# Reshaping a nanobody against a Paraburkholderia antitoxin protein

The target is an antitoxin Xre/MbcA/ParS-like toxin-binding domain-containing protein from Paraburkholderia, possibly just one domain of it. The binder is a 112-residue nanobody. Every structure and outcome here is a computational prediction, and none comes from an assay.

Target sequence: MESDRDESRRVSINFRDELLAKDWPDAKRVAESAGIQPGSNPDQYLGHLRSSGAMLGVWSAPERAYRYPDFQFNSYGALRTEVSDLLKLLPSDEEDRGGWRRVFWLYSPHALLNGETPAHVFVIEPQRVLDAARREFGEPNECW

Starting nanobody: EVQLVESGGGLVQAGGSLRLSCVASGIISSKSVMAWYRQPPGNERDWVATITRDDTFYADSVKGRFTVSRDNAKNTLYLQMNSLEPEDTATYYCWDMNNQIWGQGTLVTVSS

This is the structural model for those sequences.
Amino acid sequence: MESDRDESRRVSINFRDELLAKDWPDAKRVAESAGIQPGSNPDQYLGHLRSSGAMLGVWSAPERAYRYPDFQFNSYGALRTEVSDLLKLLPSDEEDRGGWRRVFWLYSPHALLNGETPAHVFVIEPQRVLDAARREFGEPNECW
Amino acid sequence: EVQLVESGGGLVQAGGSLRLSCVASGIISSKSVMAWYRQPPGNERDWVATITRDDTFYADSVKGRFTVSRDNAKNTLYLQMNSLEPEDTATYYCWDMNNQIWGQGTLVTVSS
């Protein structure tokens, strides 16, 4: 029914808004952690990292800017090396409407992770998240 | 603990070429985002080039003249610098974004 699809859209909008309220770093804050000097364009620089599959950003329509989900960074702000492995396993950039398809997967409870979110587990046990992503999006095989 | 050590700096005439190396003393992932920066005398440290797992990109001032690459077997990051100009004179630093570590730097002087 049309009302069921309207409710699903409303739930997704609420989830997006909840996630954006987490105050994830913007391009300037991420670039400062990377040592990018004054005068550089942090949005352009991080855009290259996004397109190369090294980093995940989500488009914030209200701010007209990208925000960078915090699961990717350790407590010192350093980028985790496993991020690029994970992003290669998740749905392609062409289908990832401003990063939100990947982020919804990362921040939703997952059965293979005992009901924890991939983002939470990734900080502690990144290989479990990679294995879950392989099962959900990868080719079937015996290696799991 | 990882340490980065740059080498290959020195004096070179304008128009010349030089290759810098950055050797890591510990494990560096081939997926690490690594970069070269340079600090001209009396100035701020400026970004030069970045290498990711699958891509490279460069500051406008060095595009076409500099090439960043890595040799994972040797745990080494390289910067090939061609068509050097006096404005390229600086101390060059290696940076690992994933470990947030800097090397100690290597001085490049380009004479006119």

Residues are numbered sequentially along each chain, without an antibody numbering scheme.

The starting design uses all three CDR loops and some framework. Its K31, R53 and D54 form salt bridges with a target helix carrying D85 and K88. Its W47, T50, D55 and F57 meet another target helix, along Y45, H48, L49 and S52. In CDR3, M97 lies against the target's A34, L49 and M55, while N98 hydrogen-bonds to the backbone of target L79.

Each trial makes replacements in the reference, the best design so far, and is compared with it.

## Trial 1: K31I + R53P + F57I

The binder's K31 and R53 both form salt bridges with target D85, and its F57 rests on target H48 and L49. Predicted affinity decreases sharply, and the variant has no reliable pose. Removing both positive partners of D85 is a plausible cause, though proline's backbone restraint or the lost aromatic ring could also matter.

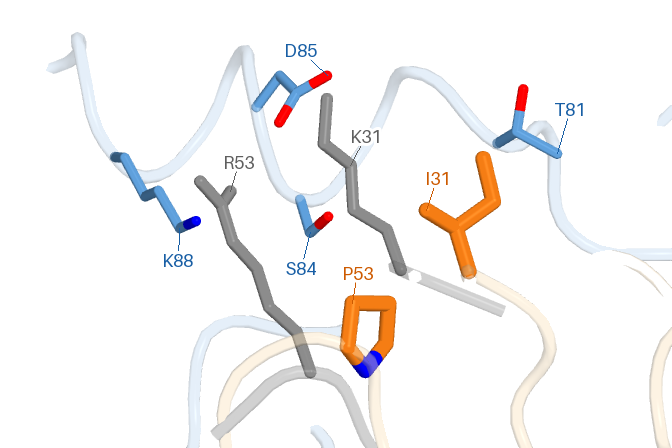
K31I and R53P near target T81, S84, D85 and K88, with old side chains in gray, new ones in orange and target residues in blue. Each close-up shows one of several predicted models, with close polar atoms joined by dashes; the text counts only contacts that most of the models share.

## Trial 2: S32N

In CDR1, S32 only grazes target T81. The replacement is predicted to be very helpful, and this variant becomes the reference. N32 hydrogen-bonds to target T81, probably because its longer amide side chain reaches a hydroxyl that serine could barely approach.

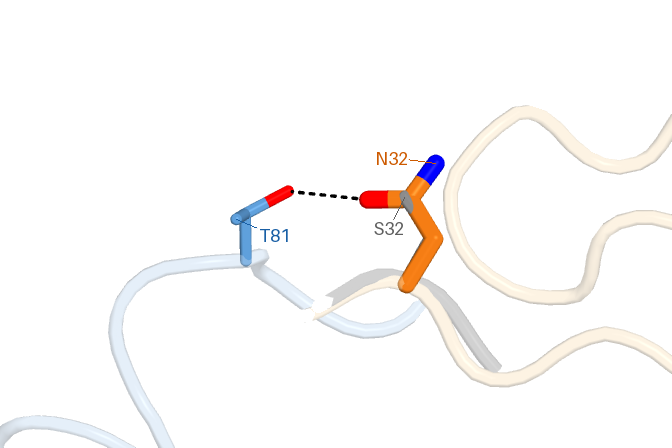
S32N beside target T81.

## Trial 3: M97F + N99T

The binder's M97 now sits against target L49, M55 and L79, while its N99 has no lasting contact. Together the replacements are predicted to be very harmful. No dependable pose emerges, so contacts cannot explain the loss. A rigid ring may be harder to accommodate than flexible methionine in this version of the interface.

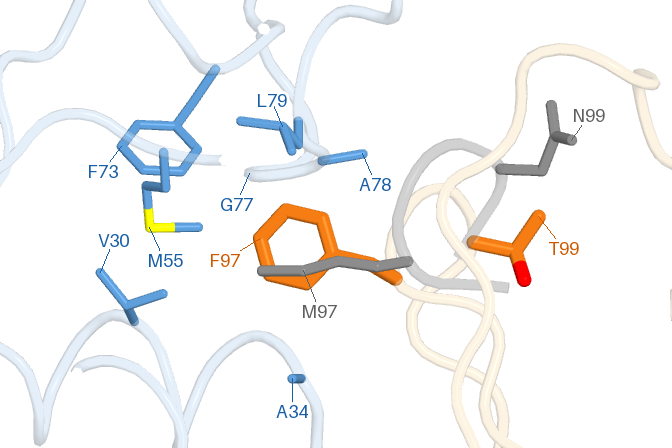
M97F and N99T with target V30, A34, M55 and L79.

## Trial 4: S29A + R53D + D55E

The binder's S29 brushes target T81, and its D55 lies against target S52. Its R53 pairs with target D85 while resting on the like-charged K88. The result is a large decrease in predicted affinity.

A29 and E55 keep their predecessors' contacts, and D53 trades the bridge to target D85 for one to K88. Binder K31 also slips off target T81, and binder W95 off target I36. Pairing with the lysine seems a poor substitute, although the charge reversal is not tested alone.

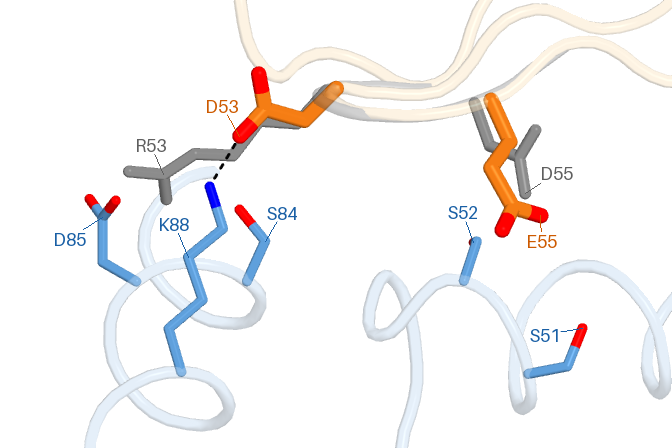
R53D and D55E near target S52, D85 and K88.

## Trial 5: K31R + V33P + M97S

The binder's K31 touches target T81 and bridges to D85. Its V33 skims target Y45, L49, A54 and L79, and its M97 meets target L49, M55 and L79. Predicted affinity decreases steeply, with no trustworthy pose. Arginine preserves the charge, so the likelier culprits are serine's loss of hydrophobic bulk and proline's effect on the backbone.

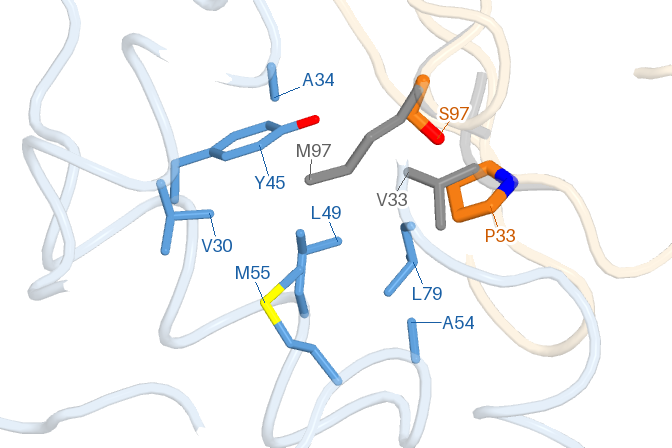
M97S and V33P, laid onto the reference pose, near target Y45, L49, M55 and L79.

## Trial 6: S29T + R53I + N98D

The binder's S29 is at the edge of target T81, R53 bridges to target D85, and N98 hydrogen-bonds to the backbone of target L79. This combination is predicted to do substantial harm, and its placement is uncertain. Isoleucine cannot form a salt bridge, and aspartate lacks asparagine's side-chain hydrogen-bond donor. Either could contribute.

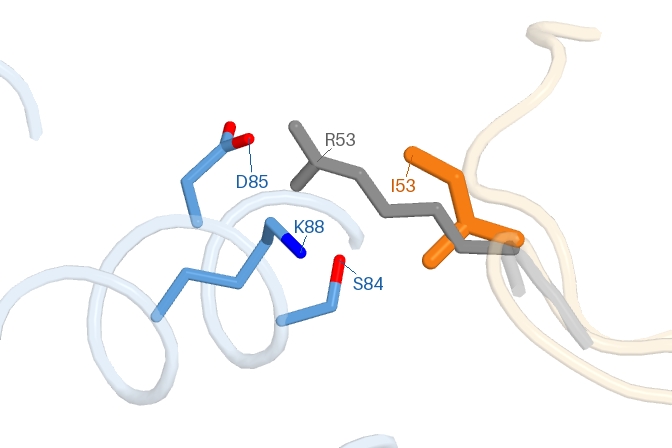
R53I, laid onto the reference pose, near target S84, D85 and K88.

## Trial 7: W95I + M97Y

In CDR3, W95 covers target A34 and I36, and M97 contacts target L49, M55 and L79. Predicted affinity decreases greatly. Without a credible pose the reason stays open, but tyrosine would bring a polar hydroxyl to a largely hydrophobic patch.

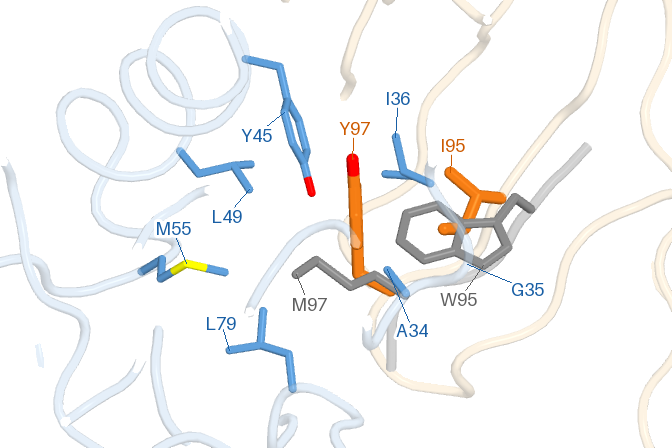
M97Y and W95I among target A34, I36, L49, M55 and L79.

## Trial 8: T52W

The binder's T52, in CDR2, nestles against target S52 and A54. This single replacement is predicted to be severely harmful and leaves no well-defined pose. Tryptophan is probably too large for a spot where the chains approach so closely.

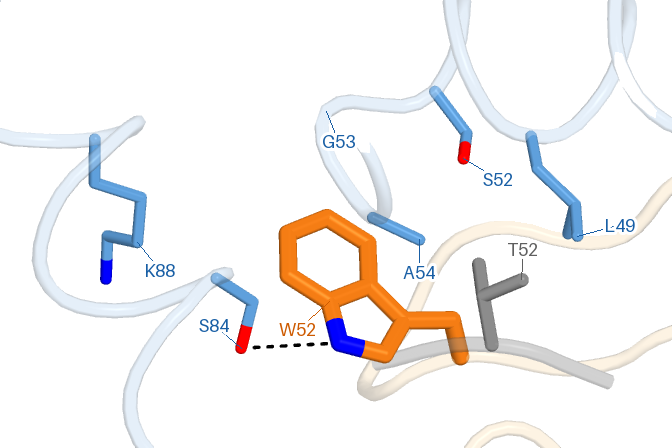
T52W near target L49, S52, G53 and A54.

## Trial 9: T50I + M97F + N99T

The binder's T50 touches and hydrogen-bonds to target Y45. Its M97 lies against target L49, M55 and L79, and its N99 has no steady partner. Predicted affinity increases, and all three replacements enter the reference.

I50 gives up the hydrogen bond but presses on target Y45 and H48. F97 contacts target V30, A34, L49, M55 and L79, and forms a backbone-to-backbone hydrogen bond with L79. T99 just grazes target A78. Binder W47 gains target Q44 and binder D55 hydrogen-bonds to target S52, while binder W95 leaves target I36.

Only T50I separates this variant from trial 3, so it makes the difference in this background. Hydrophobic contact with target Y45 may seat the binder so that the phenylalanine fits.

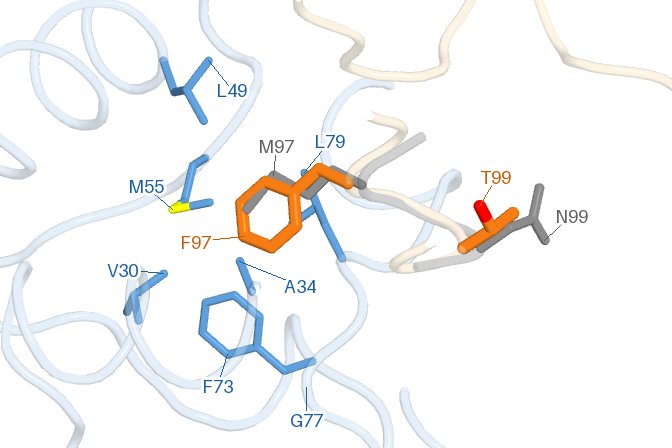
M97F and N99T with target V30, A34, L49, M55 and L79.

## Trial 10: I50M + F57Y + F97Y

The binder's I50 contacts target Y45 and H48, F57 lies on target H48 and S52, and F97 occupies the hydrophobic patch beside target L79. A large decrease in predicted affinity follows.

M50 also reaches target L49, and Y57 hydrogen-bonds to the backbone of target H48. However, Y97 loses target V30 and the backbone bond to L79, and binder T52 loses its hydrogen bond to target S52. The added hydroxyls may nudge both loops out of position.

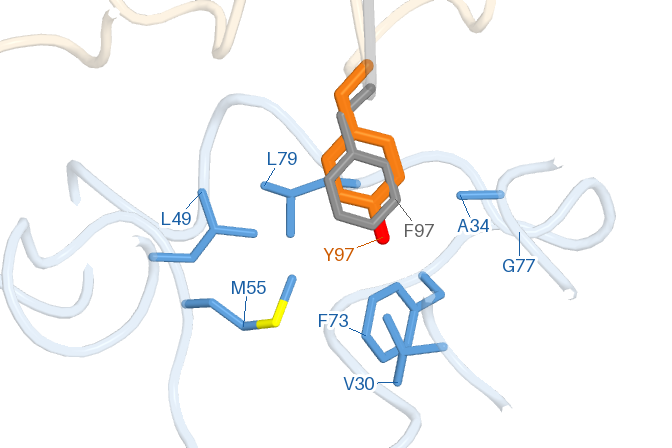
F97Y among target V30, A34, L49, M55 and L79.

## Trial 11: R53M

The binder's R53 now hydrogen-bonds to target S84, as well as bridging to D85 and leaning on K88. The replacement is predicted to be highly harmful.

M53 keeps only the contact with target K88. Binder W47 also loses target Q44, and binder D55 its hydrogen bond to target S52. This lone replacement suggests that arginine's polar interactions outweigh any repulsion from the lysine, consistent with trials 1, 4 and 6.

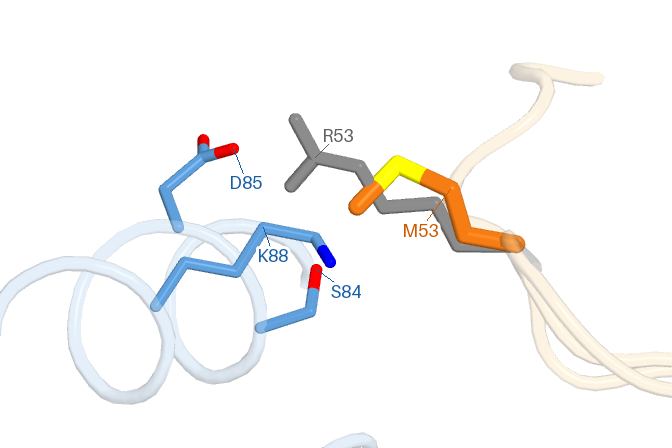
R53M beside target S84, D85 and K88.

## Trial 12: T52I + F97I

The binder's T52 hydrogen-bonds to target S52 and touches A54, while its F97 spans the patch from target V30 to L79. Predicted affinity decreases by a wide margin.

I52 adds contact with target L49 but cannot make the hydrogen bond. I97 only skims target Y45, L49, A78 and L79, and the backbone bond disappears. Hydrophobicity alone seems insufficient, since a short, branched side chain fills the patch poorly.

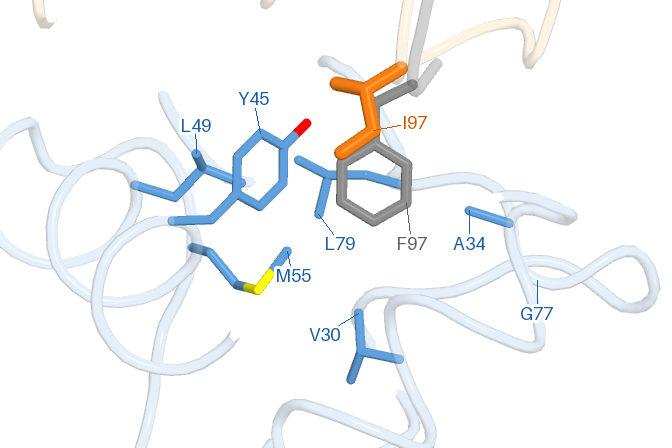
F97I near target Y45, L49, M55 and L79.

## Trial 13: W95T + Q100L

The binder's W95 rests on target A34. Its Q100 touches target G77 and A78 and hydrogen-bonds to the backbone of target S33, Y76 and G77. The pair is predicted to be helpful and is carried into the reference.

T95 has no persistent contact, while L100 lies against target A34, Y76, G77 and A78. Binder F97 shifts from target M55 and L79 toward Y45, keeping its backbone bond, and binder W102 gains target I36. Removing the tryptophan may let CDR3 resettle, with leucine covering the target loop, but neither replacement can be credited alone.

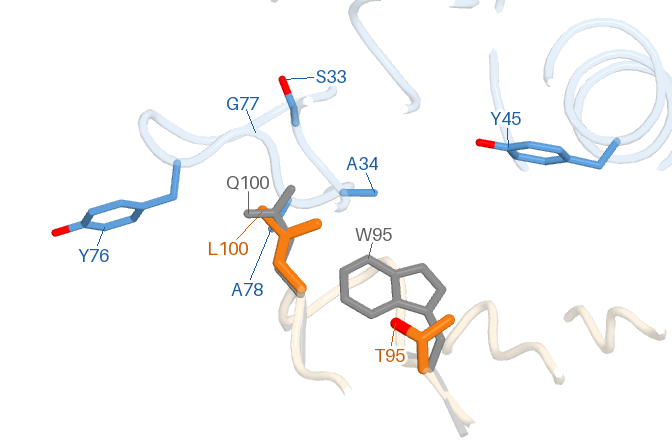
Q100L and W95T near target S33, A34, Y76, G77 and A78.

## Trial 14: T52S + F97L + T99L

The binder's T52 hydrogen-bonds to target S52, and its T99 brushes target A78. Its F97 contacts target I36, Y45 and L49 and bonds to the L79 backbone. Predicted affinity decreases.

The new serine barely meets target S52, and L99 finds no steady partner. L97 keeps target I36 and Y45 but loses L49 and the backbone bond. Hydrogen bonds gained elsewhere, from binder N32 to target T81 and binder Y37 to target Y45, apparently cannot offset the looser fit.

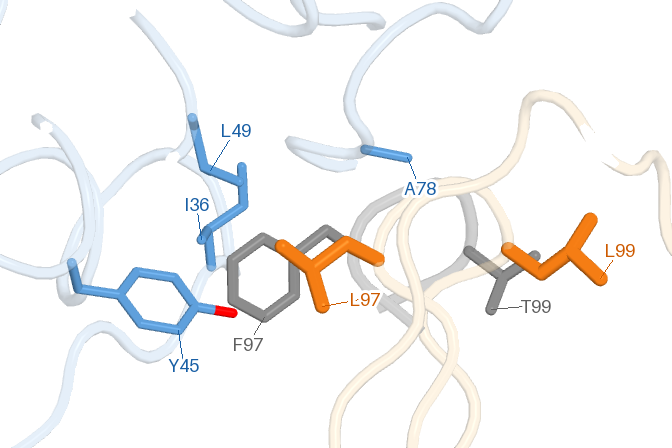
F97L and T99L with target I36, Y45, L49 and A78.

## Trial 15: I50S + N98A + T99V

The binder's I50 rests on target Y45, N98 touches target L79 and bonds to its backbone, and T99 grazes target A78. These replacements are predicted to be strongly harmful, and no convincing pose results. Serine offers little hydrophobic surface and alanine has no side-chain hydrogen bond, so two anchors may weaken together.

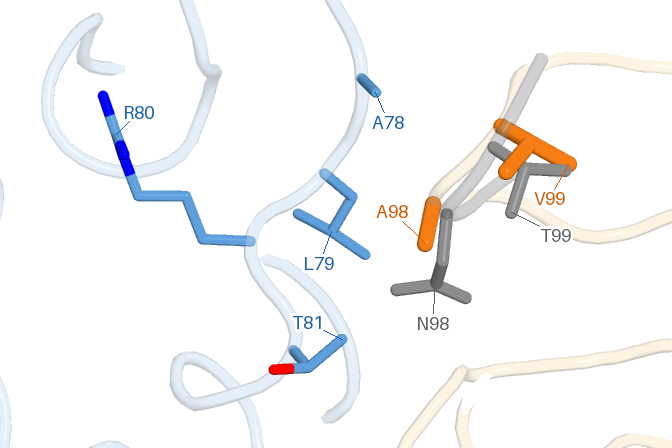
N98A and T99V beside target A78, L79, R80 and T81.

## Trial 16: I50E + F57Y + L100F

The binder's I50 meets target Y45, F57 covers target H48 and S52, and L100 lies on target A34 and the Y76 to A78 loop. Predicted affinity decreases drastically, and the pose is unresolved. Burying a charge at position 50 could be costly, though the other replacements may add crowding.

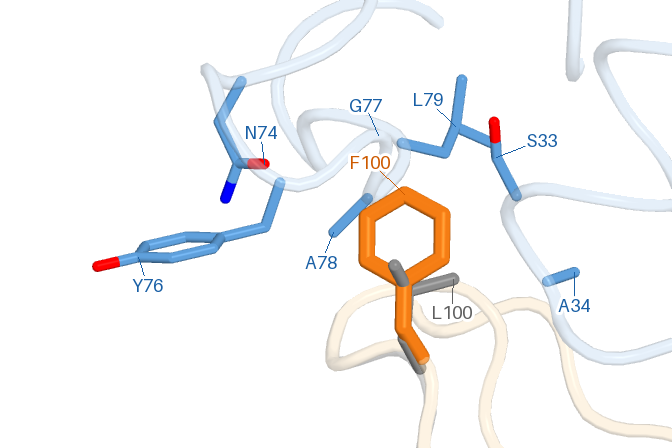
L100F, laid onto the reference pose, near target A34, Y76, G77 and A78.

## Trial 17: T52I + D55N + L100E

The binder's T52 and D55 both hydrogen-bond to target S52, and its L100 covers target A34 and Y76 to A78. The set is predicted to be very harmful.

The nanobody adopts a different pose, with I52 on target I36, Y45 and L49, N55 without a steady contact, and E100 hydrogen-bonded to target S40. Losing both bonds to target S52 while charging a hydrophobic contact probably undermines the original arrangement.

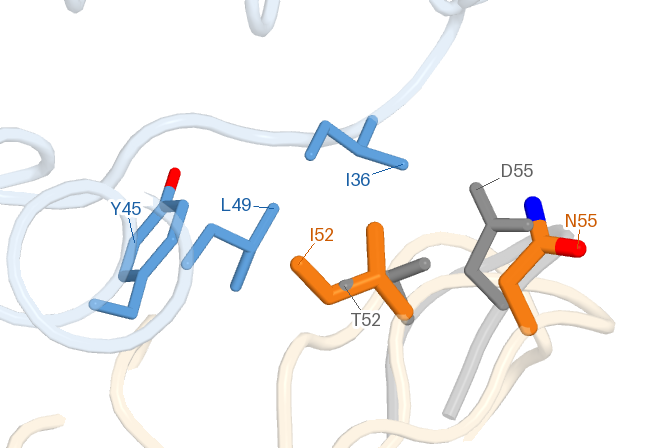
T52I and D55N near target I36, Y45 and L49, with the old binder laid onto the new pose.

## What this target wants from a binder

The best design comes from trial 13 and carries S32N + T50I + W95T + M97F + N99T + Q100L. Its modelled interface is confident, and its predicted affinity is much higher than the starting design's.

Final nanobody: EVQLVESGGGLVQAGGSLRLSCVASGIISSKNVMAWYRQPPGNERDWVAIITRDDTFYADSVKGRFTVSRDNAKNTLYLQMNSLEPEDTATYYCTDFNTLIWGQGTLVTVSS

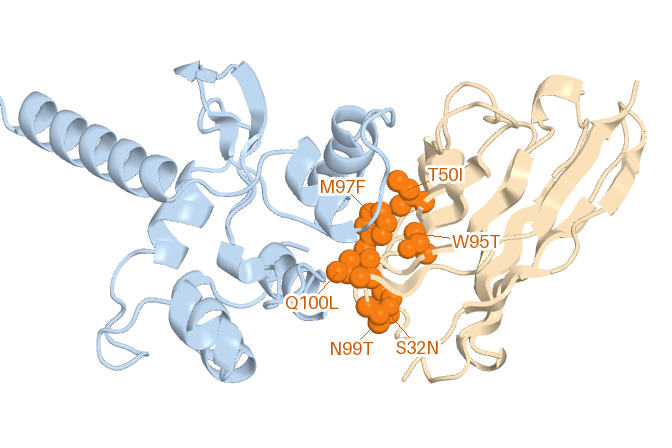
The final complex, with the target in pale blue, the binder in pale orange and side chains that differ from the start as orange spheres.

The predictions favor a hydrophobic center, with binder I50 and W47 on target Y45, and binder F97 against target I36, Y45 and L49. That phenylalanine fares well only alongside I50. Binder L100, together with the smaller T95, suits target A34 and the Y76 to A78 loop.

Around this center, they favor specific polar partners. Binder R53 and K31 pair with target D85, and binder D54 with target K88. Binder T52 and D55 hydrogen-bond to target S52, while binder F97 and N98 hold the backbone of target L79. Asparagine is favored at binder position 32, although its bond to target T81 does not persist in the final model.

The clearest things to avoid are losing arginine at binder position 53 and putting a bulky ring at 52. Less certainly, because they appear only in combinations, the predictions also disfavor polar residues at 50, tyrosine or smaller side chains in place of F97, and changes to F57.